Scientist: How does a nanobody grip a site where greasy side chains lie among charged ones, across a helix and neighboring strands? The target is cystatin-A-like isoform X1 from Dysidea avara, possibly just one domain.

Target: MTRRKCDPVDPDDPTRFQRCTPPKQATSEIQSIADRVKVDAEKRLGKRFAMYKAIDYETQTVDGLNFKVKVQVSPQTPSYIELVVLRDLMGKYKLIKVESVNS

Starting nanobody: DVQLVESGGGLVQPGGSLRLSCAASGDGFIFDFMGWYRQAPGKQRELVATIMKSGEGLYADSVKGRFTISRDNAKNTVYLQMNSLRPEDTAVYYCNAERLLSNGYAENYWGQGTLVTVSS

Predicted complex (target, then binder):
């Protein structure tokens, strides 16, 4: 089983595996989604971010849509966090997970 | 006030194609997301596809490679090209438009729905 950078696929359906795409460059919409959860992300990590620029993103279909967003939070030695933000079926945005990541 | 009007639904045989359209009437705002959800009898409404203002399309796994979402921002209209239709695609298809507000809220608008039936 390979490490995933995209939506999980059914291993018995190779056409689903072939739909795995690399992260896409963040758009203004993705930055807006990241901004909506910034305060919550700072609270969970116990930090105040020096910067907060969305770099790239992936999506995953669940009951709703998960956005996995890589955000640069320091300009000097670039440090990143990864957000998982759920847009639920009612159109509400929730921070599901945040973690510090390398690169 | 914003109104979303769907069109293009109908009856089609398996393997066939349909093109859905949804026009937003109102104040000329360009929505951050426009898209399509569907609900089959006895099932929960599910995301089919949504498209950003920038033109990036996002798809449910069940429709990737078969459906294509597009939008015309000047007409405030979203389209769903549905190819290789299957009986399990049978549902009422609902247009959705979302405006992301700077105050941290989102406004969502919904159409009345258009029926797609895929049956031999």
């Amino acid at each position: 089983m390979t490490r995933r950078k995209c939506d999980p696929v059914d291993p018995d359906d190779p056409t689903r595996f072939q739909r795995c795409t690399p992260p896409k460059q963040a758009t203004s919409e993705i930055q807006s989604i990241a901004d909506r959860v910034k305060v919550d992300a700072e609270k969970r990590l116990g930090k105040r971010f020096a910067m907060y620029k969305a770099i790239d993103y992936e999506t995953q279909t669940v009951d709703g849509l998960n956005f996995k967003v890589k955000v640069q939070v320091s300009p000097q030695t670039p440090s990143y966090i990864e957000l998982v933000v759920l847009r639920d079926l009612m159109g509400k945005y929730k921070l599901i997970k945040v973690e510090s990541v390398n690169s | 006030d914003v109104q979303l009007v769907e069109s293009g639904g109908g009856l089609v045989q398996p393997g066939g194609s349909l093109r859905l359209s949804c026009a937003a009437s109102g104040d000329g705002f360009i929505f951050d997301f426009m898209g399509w959800y569907r609900q089959a009898p006895g099932k929960q409404r599910e995301l089919v596809a949504t498209i950003m203002k920038s033109g990036e399309g996002l798809y449910a796994d069940s429709v990737k490679g078969r459906f294509t979402i597009s939008r015309d921002n000047a007409k405030n209209t979203v389209y769903l090209q549905m190819n290789s239709l299957r009986p399990e695609d049978t549902a009422v298809y609902y247009c959705n438009a979302e405006r992301l507000l700077s105050n941290g809220y989102a406004e969502n608008y919904w159409g009345q729905g258009t029926l797609v039936t895929v049956s031999s």

Colleague: It must bury the greasy parts without stranding the charges. All structures and binding outcomes here are computed, not measured. Numbering is sequential along each chain, not an antibody scheme. Changed residues are the binder's, and the partners they touch are the target's.

Scientist: CDR1's Phe33 rests against the target's Glu29, Ile33 and Phe67. Glutamine in place of Phe33 would impair recognition. True?

Colleague: True, predicted recognition falls sharply against the start, our reference. No reliable pose emerges, perhaps because a polar amide suits that greasy patch poorly.

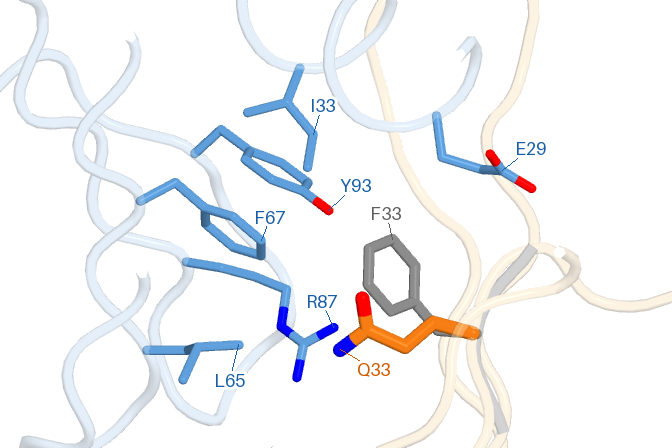
Glutamine in place of Phe33 near target Glu29, Ile33 and Phe67, with old side chains gray, new ones orange and target residues blue. Throughout, dashed lines are the polar contacts of just the one model drawn; the text goes by what most predictions agree on, which may be fewer bonds.

Scientist: Take leucine in place of Phe33, threonine in place of Gly57, tyrosine in place of Asn96 and tyrosine in place of Leu101. Asn96 hydrogen-bonds to Arg87; Gly57 grazes Lys24, and Leu101 grazes Arg36. Does this variant hold more tightly?

Colleague: Seemingly not; its predicted grip loosens greatly. With no dependable pose, the four changes can't be separated.

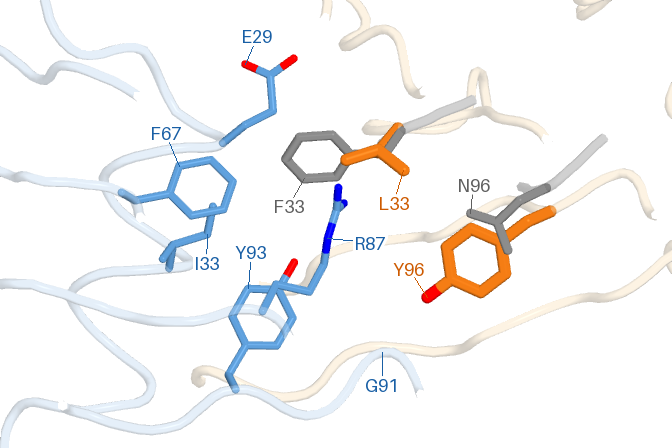
Leucine in place of Phe33 and tyrosine in place of Asn96, near target Phe67 and Arg87.

Scientist: CDR3's Leu100 touches Ser32 and Tyr93. Any binding penalty from phenylalanine in place of Leu100?

Colleague: None; it's a predicted bonus, and the new reference. The ring keeps both contacts and adds the target's Ile33 and Arg36, probably covering more of the helix.

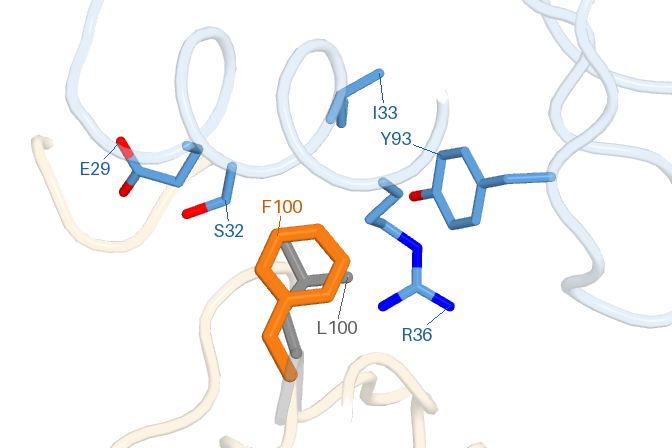
Phenylalanine in place of Leu100, near target Ser32, Ile33, Arg36 and Tyr93.

Scientist: Evaluate asparagine in place of Asp32, phenylalanine in place of Met52, aspartate in place of Glu56 and asparagine in place of Leu58. Asp32 skims Glu29. In CDR2, Met52 touches Thr27, Glu29, Ile30 and Tyr57, Glu56 pairs with Lys24, and Leu58 meets Thr59 and Phe67.

Colleague: It probably outperforms the reference, and replaces it. Phe52 reaches the target's Ile33 and Phe67, while binder Phe33 shifts to Arg87. Asp56 keeps the salt bridge and bonds to Tyr57, and Asn58 bonds to Thr59. Any of these might contribute.

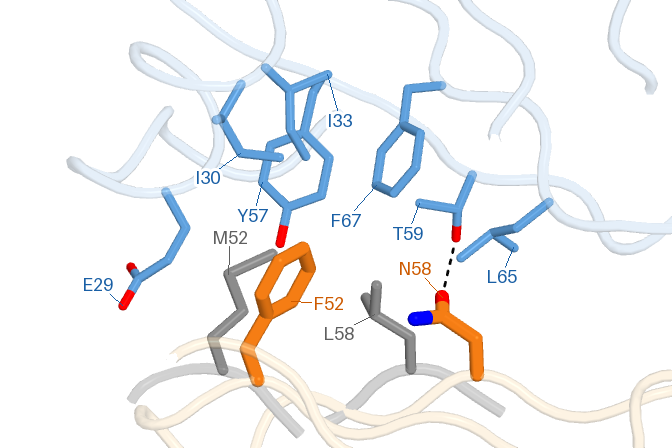
Phenylalanine in place of Met52 and asparagine in place of Leu58, near target Ile30, Thr59 and Phe67.

Scientist: Consider glutamine in place of Asn32, methionine in place of Phe52, tyrosine in place of Lys53 and histidine in place of Phe100. All four old residues touch Glu29, Lys53 only faintly. Should I expect binding to stay intact, or change?

Colleague: Expect a change, much for the worse. His100 hydrogen-bonds to Ser32 and Tyr93, but both replaced rings leave the target's Ile33, and binder Glu98 loses its salt bridge to Arg36. The new bonds may not repay that.

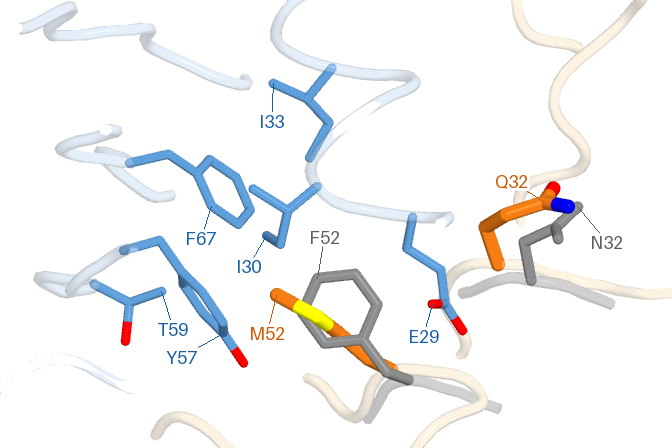
Methionine in place of Phe52 and glutamine in place of Asn32, near target Glu29, Ile30 and Phe67.

Scientist: Asp56 pairs with Lys24, Asn58 bonds to Thr59, Tyr59's backbone bonds to Thr61, and Phe100 covers the helix. Asparagine in place of Asp56, tyrosine in place of Asn58, proline in place of Tyr59 and histidine in place of Phe100 would impair recognition. True?

Colleague: True, severely, by prediction, and no credible pose remains. Losing a charge could matter, as could proline's lack of a backbone NH.

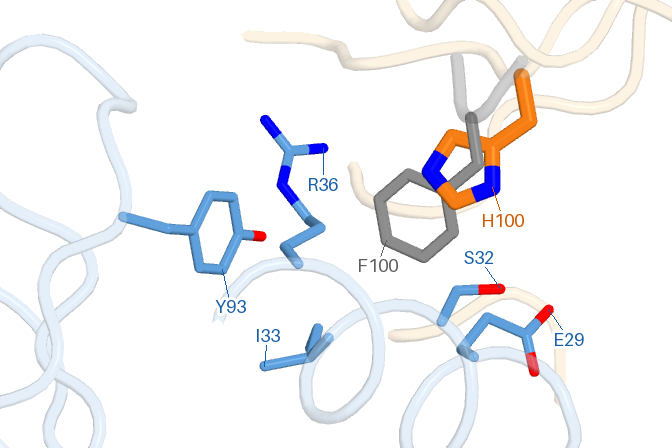
Histidine in place of Phe100, overlaid on the reference pose near target Ser32, Ile33 and Tyr93.

Scientist: Asn32 touches Glu29, Asn58 meets Thr59 and Leu65, and CDR3's Ala106 brushes Arg36. With aspartate in place of Asn32, aspartate in place of Asn58 and serine in place of Ala106, is the hold tighter?

Colleague: Seemingly yes, as modelled, so this becomes the reference. Asp58 keeps its partners, while Ser106 and binder Gly104's backbone hydrogen-bond to Arg36. Those bonds may help offset Asp32 sitting near the like-charged Glu29.

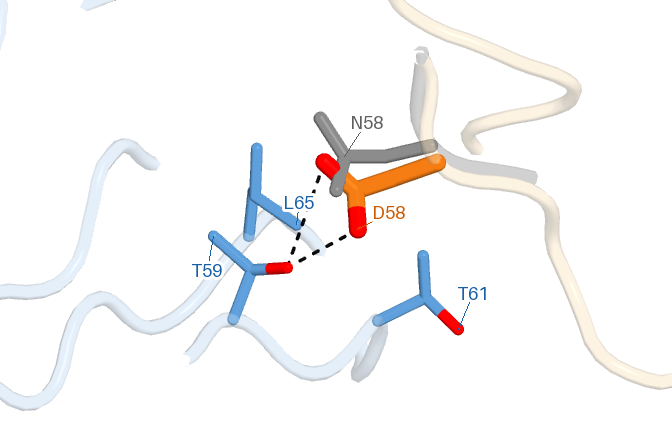
Aspartate in place of Asn58, near target Thr59, Thr61 and Leu65.

Scientist: Any penalty from glutamate in place of Asp32, arginine in place of Tyr59, leucine in place of Phe100 and aspartate in place of Gly104? The old residues meet Glu29, Thr61, the helix and Arg36, respectively.

Colleague: Yes, a heavy predicted penalty. Leu100 misses the target's Ser32 and Ile33, Arg59 loses the backbone bond, and Glu98's bridge to Arg36 breaks. Thinner helix coverage is one plausible cause.

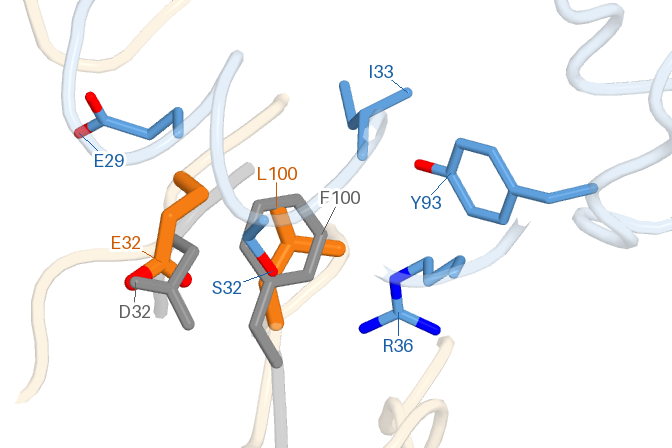
Leucine in place of Phe100 and glutamate in place of Asp32, near target Glu29, Ser32 and Ile33.

Scientist: Evaluate glutamine in place of Phe33, leucine in place of Tyr105, arginine in place of Ser106 and aspartate in place of Asn108. Phe33 now touches Leu65 and Arg87, Tyr105 grazes Arg36, Ser106 bonds to it, and Asn108 bonds to Arg87 and Gly91.

Colleague: It probably falls far below the reference, with no trustworthy pose. Gln33 already fares badly alone, and Arg106 might repel Arg36.

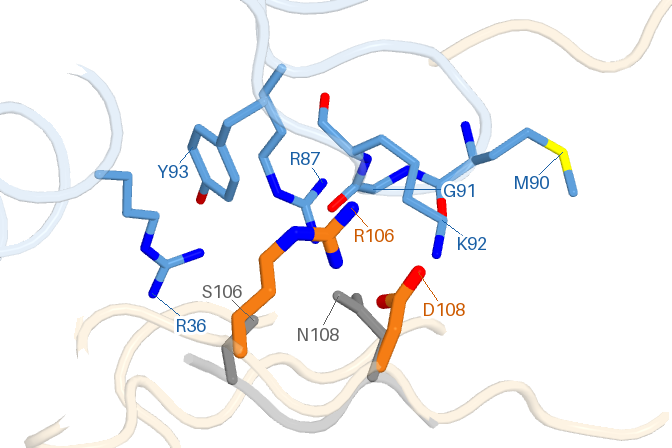
Arginine in place of Ser106 and aspartate in place of Asn108, overlaid on the reference pose near target Arg36 and Arg87.

Scientist: Phe52 covers the target's Glu29, Ile30, Ile33 and Phe67, Ser54 has no steady partner, and Asn108 bonds to Arg87. Should methionine in place of Phe52, aspartate in place of Ser54 and histidine in place of Asn108 leave binding intact?

Colleague: Expect it to worsen greatly. Met52 touches only Ile30 and Tyr57, His108 loses Arg87, and Asp54 approaches Glu29, possibly causing repulsion.

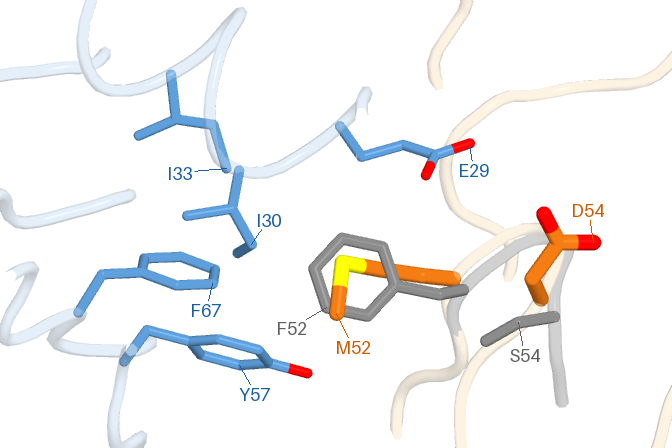
Methionine in place of Phe52 and aspartate in place of Ser54, near target Glu29, Ile30 and Tyr57.

Scientist: Phe33 touches Arg87, Phe52 the helix, Asp56 barely Lys24, and Asp58 bonds to Thr59. Tyrosine in place of Phe33, isoleucine in place of Phe52, serine in place of Asp56 and glutamate in place of Asp58 would impair recognition. True?

Colleague: True, the predicted loss is large. The pose is too uncertain to suggest which change matters.

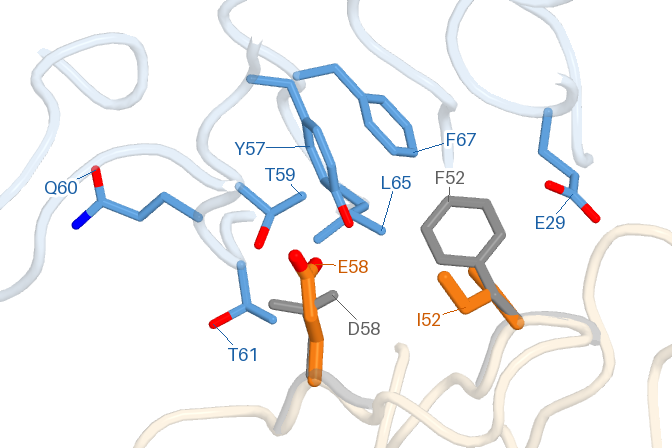
Isoleucine in place of Phe52 and glutamate in place of Asp58, overlaid on the reference pose near target Thr59 and Phe67.

Scientist: Phe33 lies against Leu65 and Arg87, Asn103 has no steady contact, and Tyr105 skims Arg36. Do isoleucine in place of Phe33, glycine in place of Asn103 and histidine in place of Tyr105 tighten the hold?

Colleague: Seemingly not; the modelled grip loosens. The new isoleucine keeps Arg87 but misses Leu65, and the other contacts look unchanged.

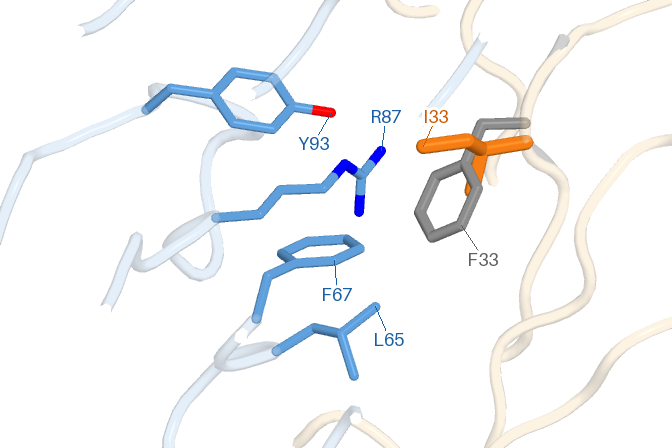
Isoleucine in place of Phe33, near target Leu65 and Arg87.

Scientist: From those same contacts, any penalty for isoleucine in place of Phe33 with aspartate in place of the unpartnered Ser54?

Colleague: Yes, a large predicted one. The isoleucine only brushes Arg87 and Tyr93, Asp54 finds no partner, and Phe52 slips off the target's Ile30 and Ile33, which may loosen the greasy center.

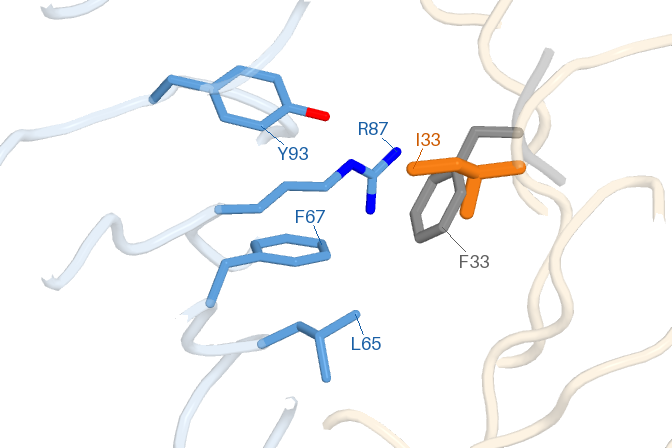
Isoleucine in place of Phe33, near target Arg87 and Tyr93.

Scientist: Evaluate leucine in place of Phe52, tyrosine in place of Asp56, leucine in place of Phe100 and serine in place of Tyr105. Both phenylalanines press on the helix; Asp56 grazes Lys24, and Tyr105 grazes Arg36.

Colleague: It probably trails the reference badly, without a convincing pose. Shrinking both rings may uncover too much helix.

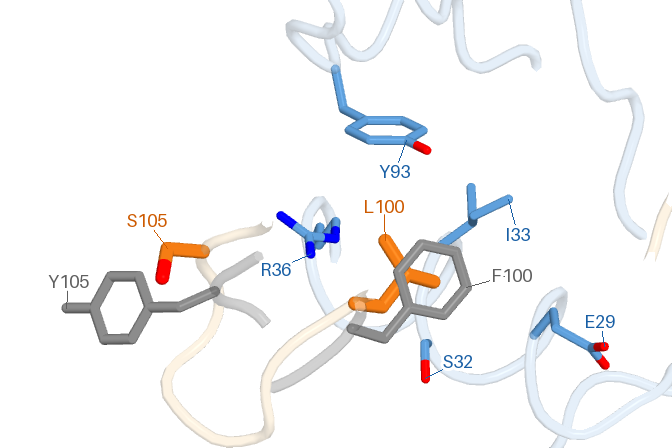
Leucine in place of Phe100 and serine in place of Tyr105, overlaid on the reference pose near target Ile33 and Arg36.

Scientist: What should I expect from just isoleucine in place of Phe33, beside Leu65 and Arg87, and histidine in place of Tyr105, near Arg36?

Colleague: A predicted change for the worse, so the earlier Gly103 isn't needed for a decline. Phe52 loses the target's Ile33, and Gly104 loses Arg36, suggesting a poorer fit on the helix.

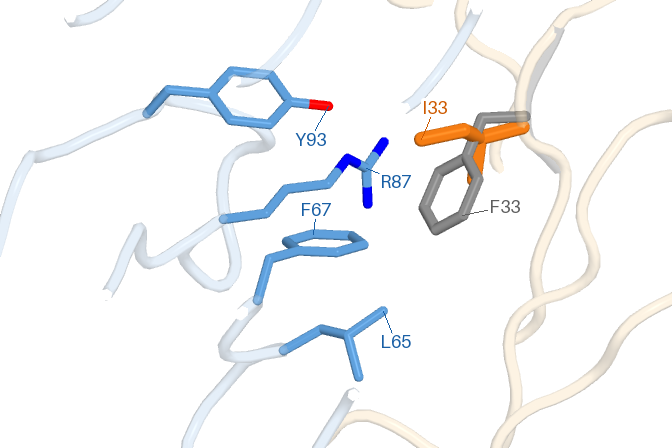
Isoleucine in place of Phe33, near target Leu65, Phe67 and Arg87.

Scientist: Phe33 touches Leu65 and Arg87, while Phe52 spans the helix and Phe67. Isoleucine in place of Phe33 with methionine in place of Phe52 would impair recognition. True?

Colleague: Not true; predicted recognition improves, giving a new reference. The isoleucine touches Arg87 and Met52 touches Phe67, while binder Leu47, Lys53 and Asp56 gain Leu65, Glu29 and Lys24. Several hydrogen bonds vanish, so contacts don't fully explain it. Each change fares poorly in other company, suggesting the two fit together.

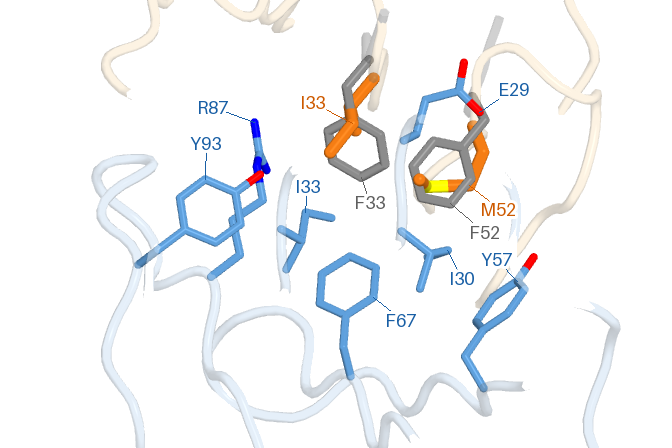
Methionine in place of Phe52 and isoleucine in place of Phe33, near target Phe67 and Arg87.

Scientist: Asp32 touches Glu29, and Asp58 now pairs with Arg19 and bonds to Thr59 and Thr61. Do tyrosine in place of Asp32 and serine in place of Asp58 strengthen the hold?

Colleague: Seemingly not; the predicted grip weakens drastically, leaving no reliable pose. Serine probably cannot sustain that network, though tyrosine's bulk could also matter.

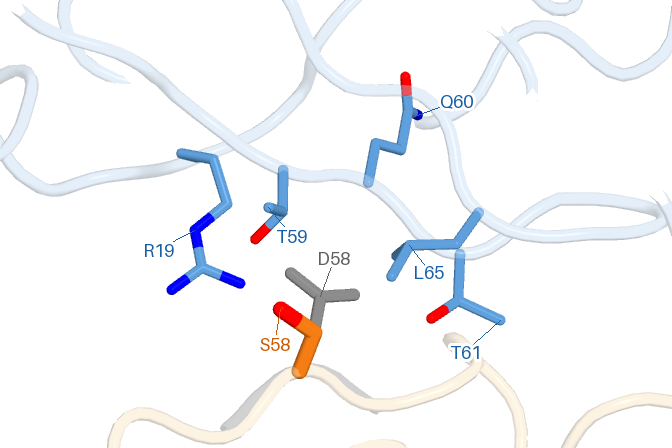
Serine in place of Asp58, overlaid on the reference pose near target Arg19, Thr59 and Thr61.

Scientist: Which design comes out best?

Colleague: The one carrying Ile33, Asp56, Asp58, Phe100 and Ser106, with Asp32 and Met52 restored. It is predicted to bind far better than the start, with a confident interface.

Final nanobody: DVQLVESGGGLVQPGGSLRLSCAASGDGFIFDIMGWYRQAPGKQRELVATIMKSGDGDYADSVKGRFTISRDNAKNTVYLQMNSLRPEDTAVYYCNAERFLSNGYSENYWGQGTLVTVSS

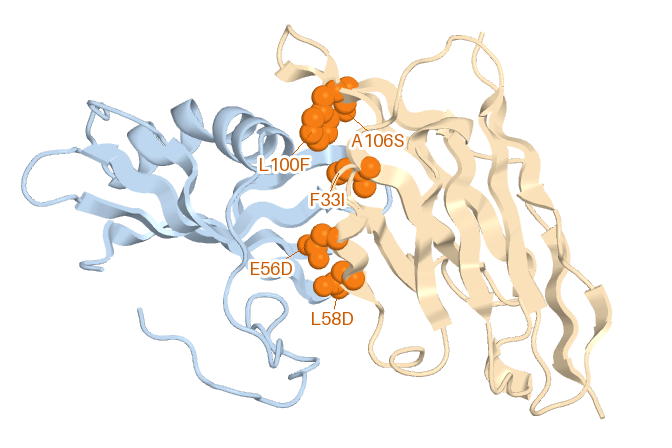
The final complex, target pale blue and binder pale orange, with side chains that differ from the start as orange spheres.

Scientist: So what does this target want?

Colleague: The predictions favor phenylalanine at binder position 100 against the helix, the only gain traced to a single change. They favor hydrophobic side chains at 33 and 52, chosen as a pair, with framework Leu47 on the target's Leu65.

Around these, short acids at 56 and 58 meet the target's Lys24 and Arg19. Binder Glu98 bridges Arg36 and Arg87, Ser106 bonds to Arg36, and Tyr37, Asn96 and Asn108 bond to Arg87.

The predictions argue against glutamine at 33 and, less surely because other changes accompany them, against aspartate at 54, smaller side chains at 100, or disrupting Asp58's network.